# Tuning a minibinder against a protein repair enzyme

The target is protein-L-isoaspartate O-methyltransferase from Saprospira, and the binder is an 87-residue miniprotein. Every structure and every effect on binding described here is a computer prediction, not a measurement.

Target sequence: MQDTYRHKGMRRKLLQQLQKNAAFRPEVLAAIGSLPRHFFVDSAFEELAYKDQALPIGGGQTLSQPSTVAWQCSLLELSAGQRILEIGTGSGYQAAILQRMGAELDTYERQEALQLAAKKRFDALKLENLRSYFGDASELPLAEPPYDGILMSCAAEQIPKQLLARLKIGGRMVLPLLYQEQQRMFVVERKGEKTFEYEDCGPCRFVPFLKGALPVQRK

Starting design: MKKKLVLRPIKITVDEDDPLVKITFRLSIEDDDDDDNSIDFEVELSKPEALILYKIVSAYLKDFDDDDDDFKFAMNILFLFSFVFGL

In silico complex, binder last:
Amino acid sequence: MQDTYRHKGMRRKLLQQLQKNAAFRPEVLAAIGSLPRHFFVDSAFEELAYKDQALPIGGGQTLSQPSTVAWQCSLLELSAGQRILEIGTGSGYQAAILQRMGAELDTYERQEALQLAAKKRFDALKLENLRSYFGDASELPLAEPPYDGILMSCAAEQIPKQLLARLKIGGRMVLPLLYQEQQRMFVVERKGEKTFEYEDCGPCRFVPFLKGALPVQRK
Amino acid sequence: MKKKLVLRPIKITVDEDDPLVKITFRLSIEDDDDDDNSIDFEVELSKPEALILYKIVSAYLKDFDDDDDDFKFAMNILFLFSFVFGL
């Protein structure tokens, strides 16, 4: 529950490793260095929080490797003040990174138990300009105005056209796509009203995108 | 010793009103780790030509049902086309 001198040391060491990759933008690395990643994992995994590895968070879901978070956030090319939509709040760590980078963030989680836990972390860290929603964002009306960027933390089998329609011109969507058991990270840029550019950025591994919402049991 | 060229599609641009699809390819030398030895270039195909190519290559890949190296280089085109055209 504390951000100790030892945690700060482990986090600095992780940053030194991540800085070796020229694809990771400096502002993303700064956000990673400013946030206590170990707050977003089960206490049993606290000692592993600053290793570059994925960690379980319950509900069949994972917290992505720090390098994967750095990669996705860098591909988004976020500027402070931009409106960002995140699909798959998970533990809330990536949402906190985006918020620290200056995003006005809407984040959706289909598993209510995960959404409630993430919201408690956002409240405890006093993260402003971050709105946390329970539900399936592909089925819910999205806020107006449209988004400068969209980030998916789960692999889709097809490009979610209803989400693409919510991008501003010049906006970017970063998502893993799954085809025949291969996953690859894609950036989709809206170049004009009817013009989209699709870039294959390389292999990745994410949990699948699932439709529908999974509320907590009330009994 | 002969060097093999590797061609990979890396980017595709689609405009609903443009009859042409633009594909950026990266041409590199197999087993060469030097990024300075690759070239990116853009090719234009009509949307019917792109779809026909996808369907032909997809049919041949099903027939072989194995790890044939000759078809691995085309998979990136098929991957991109499948997501862009909803196939």

The binder lays its first strand alongside a target strand, with binder residues I10, I12, V14 and E16 making backbone hydrogen bonds to target D200, Y198, F196 and K194, respectively. Its second helix covers the neighboring surface, where binder F79 and F83 meet target L177, Y179 and F186. Each mutant is built from the working design, the best-ranked sequence up to that point, and compared with it.

## 1. T13->K

This change in the binder's first strand ranks better. Threonine hydrogen-bonds to target E197, whereas lysine rests against target T195. Meanwhile, binder K11 forms a salt bridge with E197, and binder M75 reaches target Q180 and Q182. The benefit may come from these surrounding adjustments. K13 joins the working design.

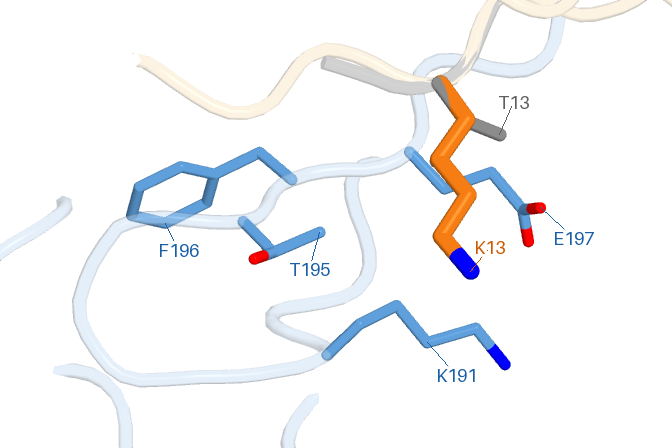
T13->K near target T195 and E197, with the old side chain in gray, the new one in orange and target residues in blue. Only one of the repeated predictions is pictured each time, with dashes for its possible hydrogen bonds; the description keeps to bonds found in a majority of the models.

## 2. D15->P and F79->L

Together, these strand and helix changes rank worse. Proline gives up the hydrogen bond from D15 to target T195, and it generally suits strands poorly. The smaller leucine keeps F79's contacts with target Y179 and F186 but loses L177, L178 and R184. Either change could be responsible, and neither is kept.

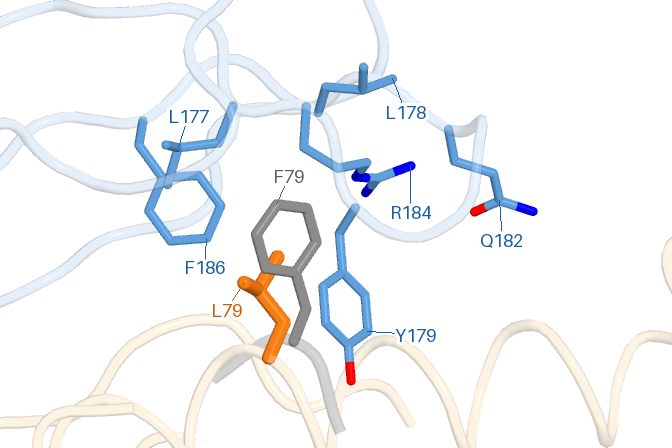
F79->L among target L177, Y179, R184 and F186.

## 3. F64->N

Putting asparagine in this binder loop ranks worse. Neither side chain touches the target consistently, so direct contacts offer no explanation. Elsewhere, binder Y54 loses its hydrogen bond to target Y179, and binder M75 leaves target Q180 and Q182. Perhaps the phenylalanine helps position the binder's helices.

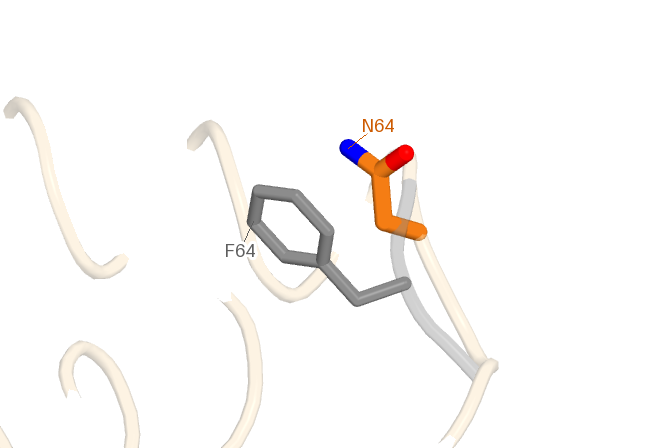
F64->N, with the old binder overlaid on the new pose and no target residue near enough to draw.

## 4. E16->R

The mutant with arginine just past the first strand ranks far worse. E16 lies against target K194 and shares a backbone hydrogen bond with it; with arginine, the binder cannot be placed reliably. A positive charge beside that lysine is a plausible cause.

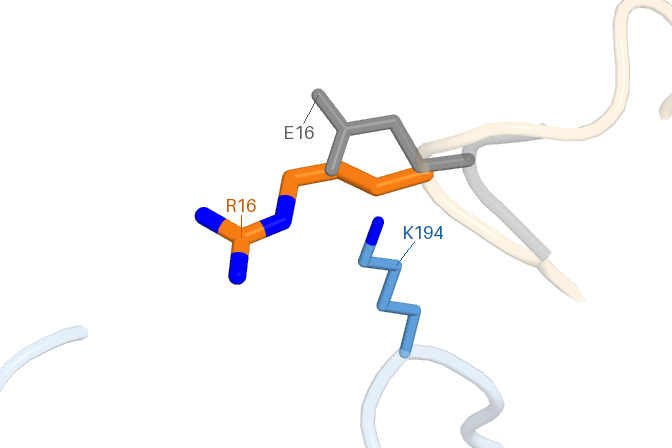
E16->R beside target K194.

## 5. I12->Y and L78->F

This pair ranks far worse. On the strand, I12 pairs with the backbone of target Y198 and touches its side chain, while on the second helix L78 leans against target Y179. The mutant has no dependable binding pose. Both new rings may crowd the structure, but their effects cannot be separated.

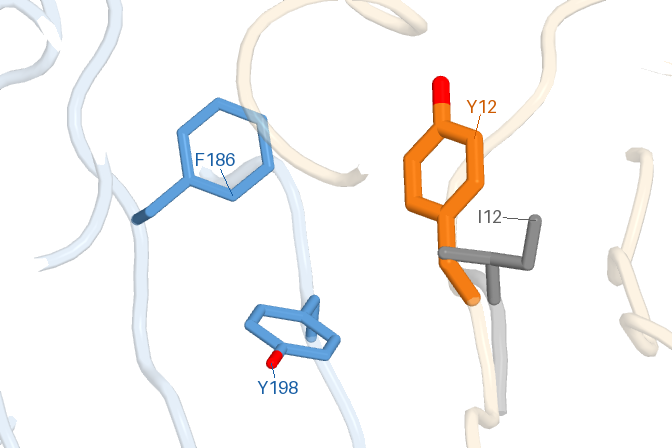
I12->Y near target F186 and Y198.

## 6. S82->T

Adding a methyl group on the second helix ranks worse. Threonine touches target Y179 just as serine does, but the bond from binder Y54 to Y179 and the salt bridge from binder K11 to target E197 disappear. Threonine branches close to the backbone, which may sit awkwardly in this helix.

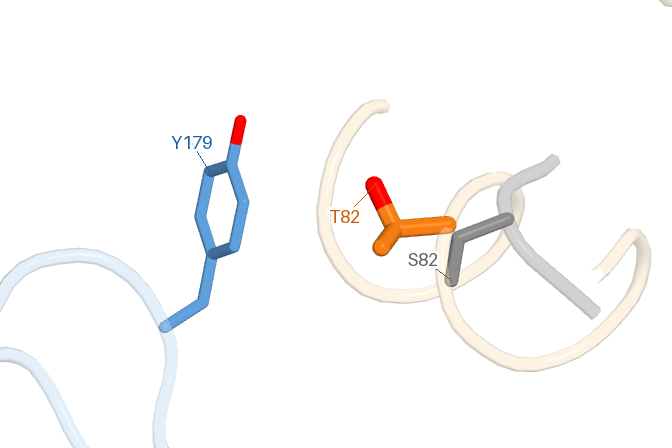
S82->T next to target Y179.

## 7. L78->A

Alanine at this helix position ranks far worse. Like leucine, it contacts target Y179, and the losses elsewhere, binder K11's salt bridge and binder M75's contact with target Q182, seem too modest to explain the drop. Leucine may fill space that alanine leaves empty and phenylalanine would overfill.

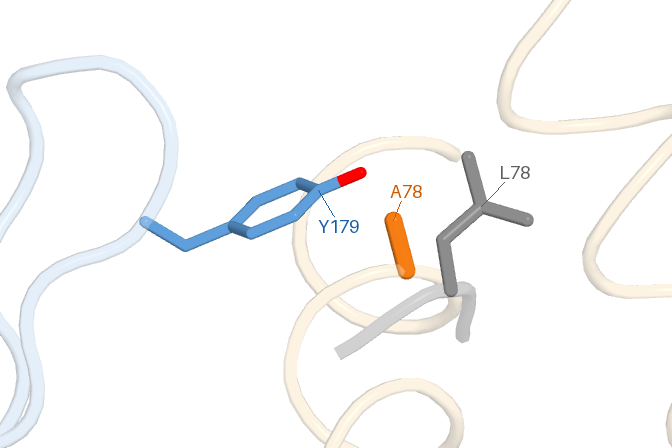
L78->A against target Y179.

## 8. V14->A

Trimming this strand residue gives a mutant that ranks worse. The backbone hydrogen bond to target F196 survives, but the side chain no longer reaches target Y198. Valine probably contributes both a hydrophobic contact and a natural preference for strands.

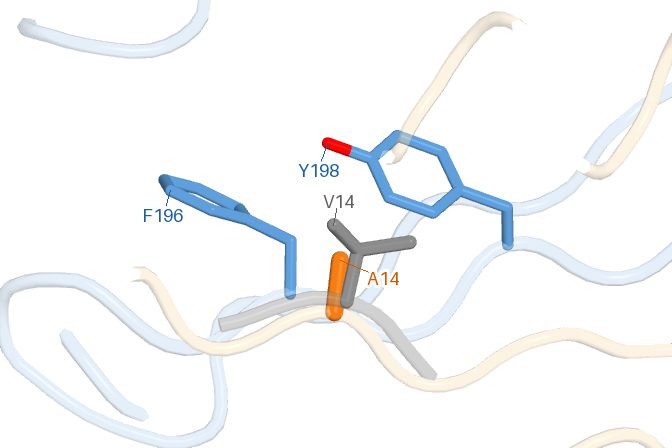
V14->A near target F196 and Y198.

## 9. D15->Y and M75->I

With both changes, the design ranks far worse. Beforehand, D15 on the strand hydrogen-bonds to target T195, and M75 on the second helix spans target Y179, Q180 and Q182. Afterward, no trustworthy complex emerges. Tyrosine adds bulk and removes a charge, while isoleucine lacks methionine's flexible reach, so either could be at fault.

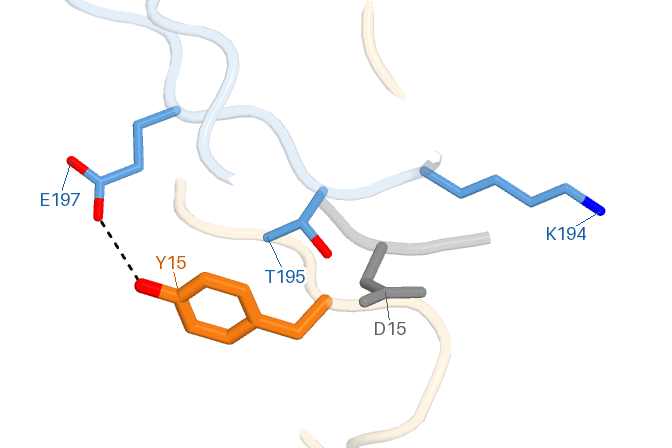
D15->Y near target K194, T195 and E197.

## 10. F83->V

This smaller helix residue ranks about the same. Valine loses phenylalanine's contact with target L177 but holds on to F186 and Y198. A modest hydrophobic side chain appears sufficient here. With nothing gained, the working design keeps F83.

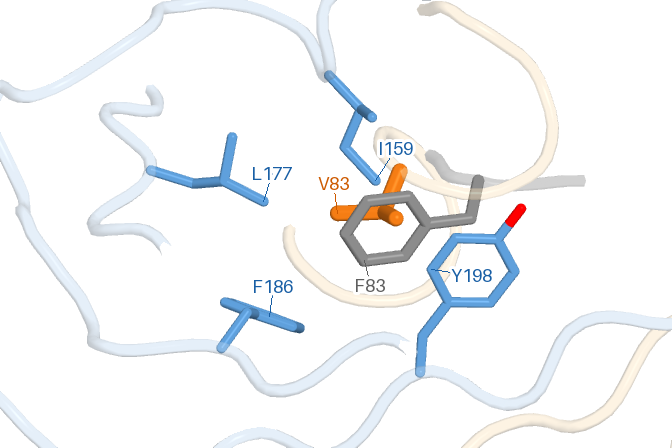
F83->V facing target I159, L177, F186 and Y198.

## 11. K13->H and E16->Q

Changing the strand and the following loop together ranks worse. Histidine still touches target T195, and glutamine preserves both the backbone bond and the contact with target K194. Farther away, binder Y54 and S82 lose hold of target Y179. Removing the negative charge near K194 could matter, though the histidine cannot be ruled out.

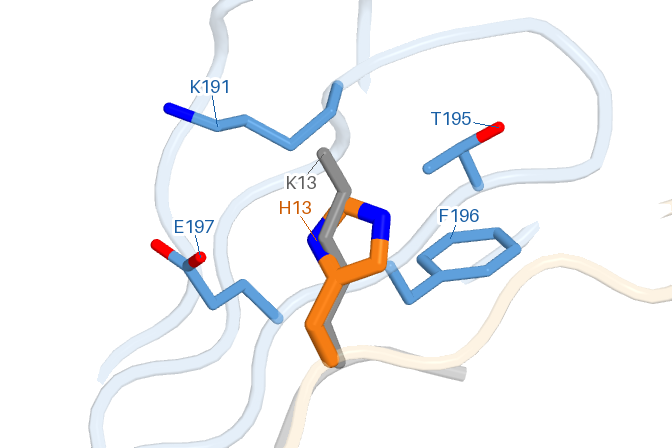
K13->H near target K191, T195 and E197.

## 12. I12->L

On its own, this strand change ranks far worse. Isoleucine has both backbone and side-chain contact with target Y198, yet its isomer leaves the binder without a convincing placement. Isoleucine's branch next to the backbone favors strands, and that shape may be what counts. Tyrosine, tried in mutant 5, also lacks it.

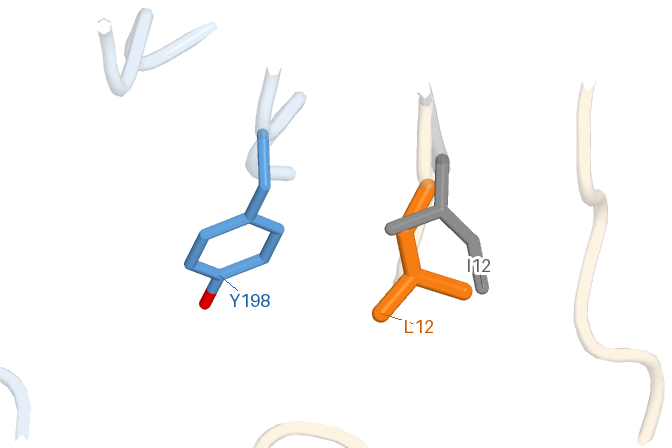
I12->L beside target Y198.

## 13. D15->S

Serine at the end of the strand ranks worse. It retains aspartate's hydrogen bond to target T195, so that bond alone is apparently not enough. The salt bridges from binder D17 to target K194 and from binder K11 to target E197 both vanish. Aspartate's charge may help near K194, and all the replacements tried here remove it.

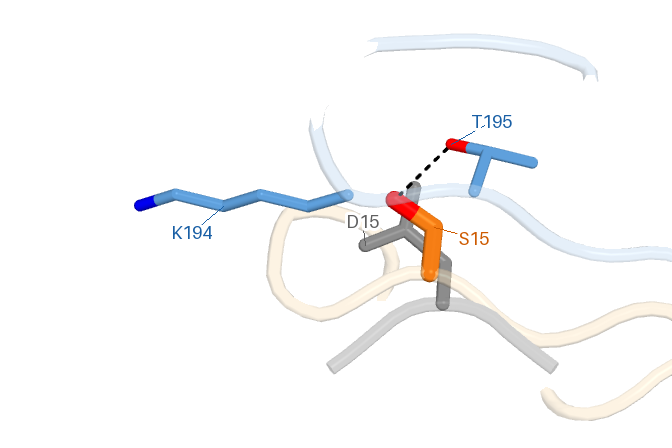
D15->S near target K194 and T195.

## 14. S82->R

A long, charged side chain on the second helix ranks better. Arginine keeps serine's contact with target Y179 and adds a hydrogen bond to the backbone of target E157. Unlike threonine, it suits a helix and can reach that loop, which likely explains the difference. R82 is carried forward.

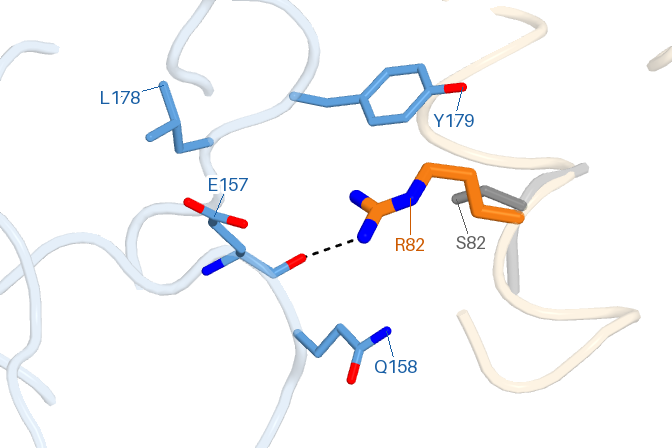
S82->R with target E157, Q158 and Y179.

## 15. K13->V and N76->D

The combination ranks better. On the strand, valine touches target E197 in place of lysine's contacts with K191 and T195. On the second helix, N76 only grazes target R184 and D200, whereas aspartate forms a salt bridge with R184, despite the like charge of D200 nearby. The gain could come from that bridge, from valine's strand preference or from removing a positive charge near K191. Both changes enter the working design.

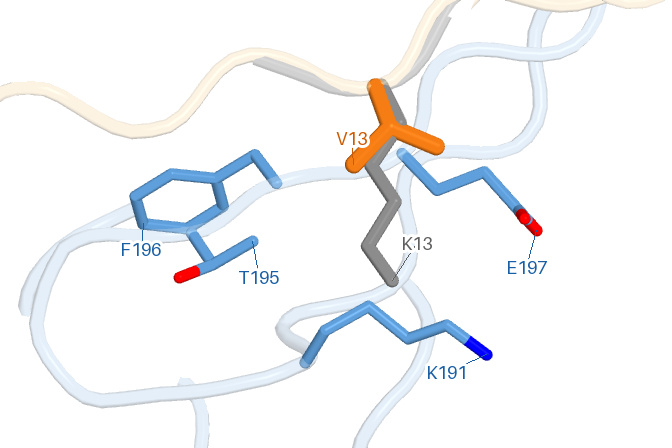
K13->V near target K191, T195 and E197.

## 16. F79->Y

Adding a hydroxyl to this helix residue ranks worse. Tyrosine hydrogen-bonds to target Q182 and stays against Y179 and R184, but gives up phenylalanine's contacts with L177, Q183 and F186. The polar tip probably draws the ring away from the hydrophobic patch. As with leucine earlier, less of the surface is covered, and F79 stays.

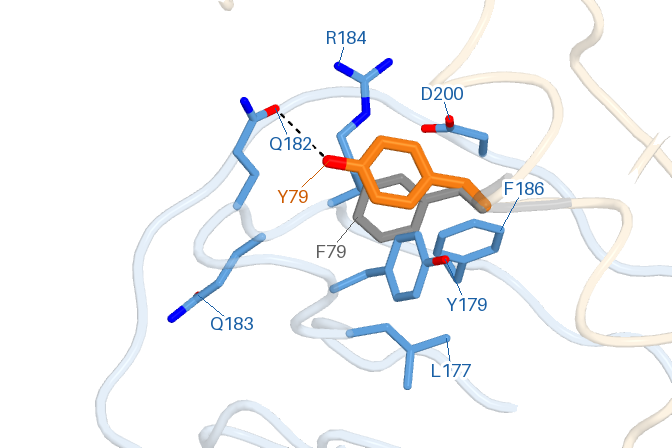
F79->Y among target L177, Y179, Q182, R184 and F186.

## What this target wants from a binder

The best design overall is mutant 15, which differs from the start by T13->V, N76->D and S82->R. It ranks far better than the starting design, and its interface is predicted with confidence.

Final design: MKKKLVLRPIKIVVDEDDPLVKITFRLSIEDDDDDDNSIDFEVELSKPEALILYKIVSAYLKDFDDDDDDFKFAMDILFLFRFVFGL

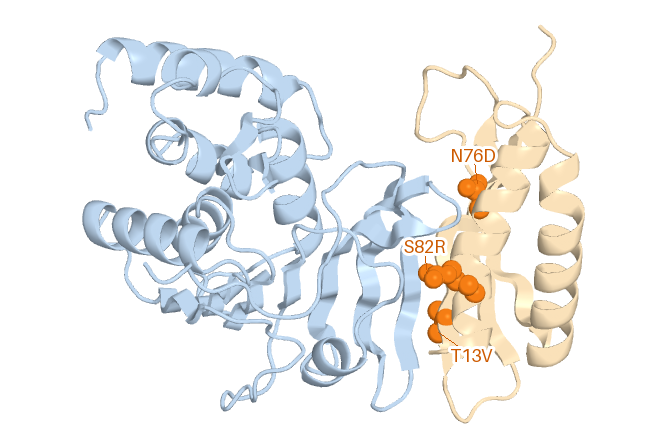
The final complex, with the target in pale blue, the binder in pale orange and side chains that differ from the start as orange spheres.

The predictions favor a binder strand paired with the target's edge from K194 to D200, with isoleucine at binder position 12 and valine at 14 against target Y198. Position 13 is more accommodating, with lysine or valine appearing in improved designs. Acidic residues at binder positions 15 to 17 suit the area around target K194.

On the second helix, the models prefer leucine at 78 against target Y179 and phenylalanine at 79 across L177, Y179 and F186, while 83 accepts phenylalanine or valine. Around this hydrophobic center, they favor arginine at 82 reaching the backbone of target E157. Aspartate at 76 pairs with target R184, although it was never tested alone.

The predictions argue against reshaping binder I12, shrinking V14 or L78, putting a positive charge at 16, adding a hydroxyl to F79 or placing threonine at 82. They also favor keeping F64, even though it makes no steady contact with the target.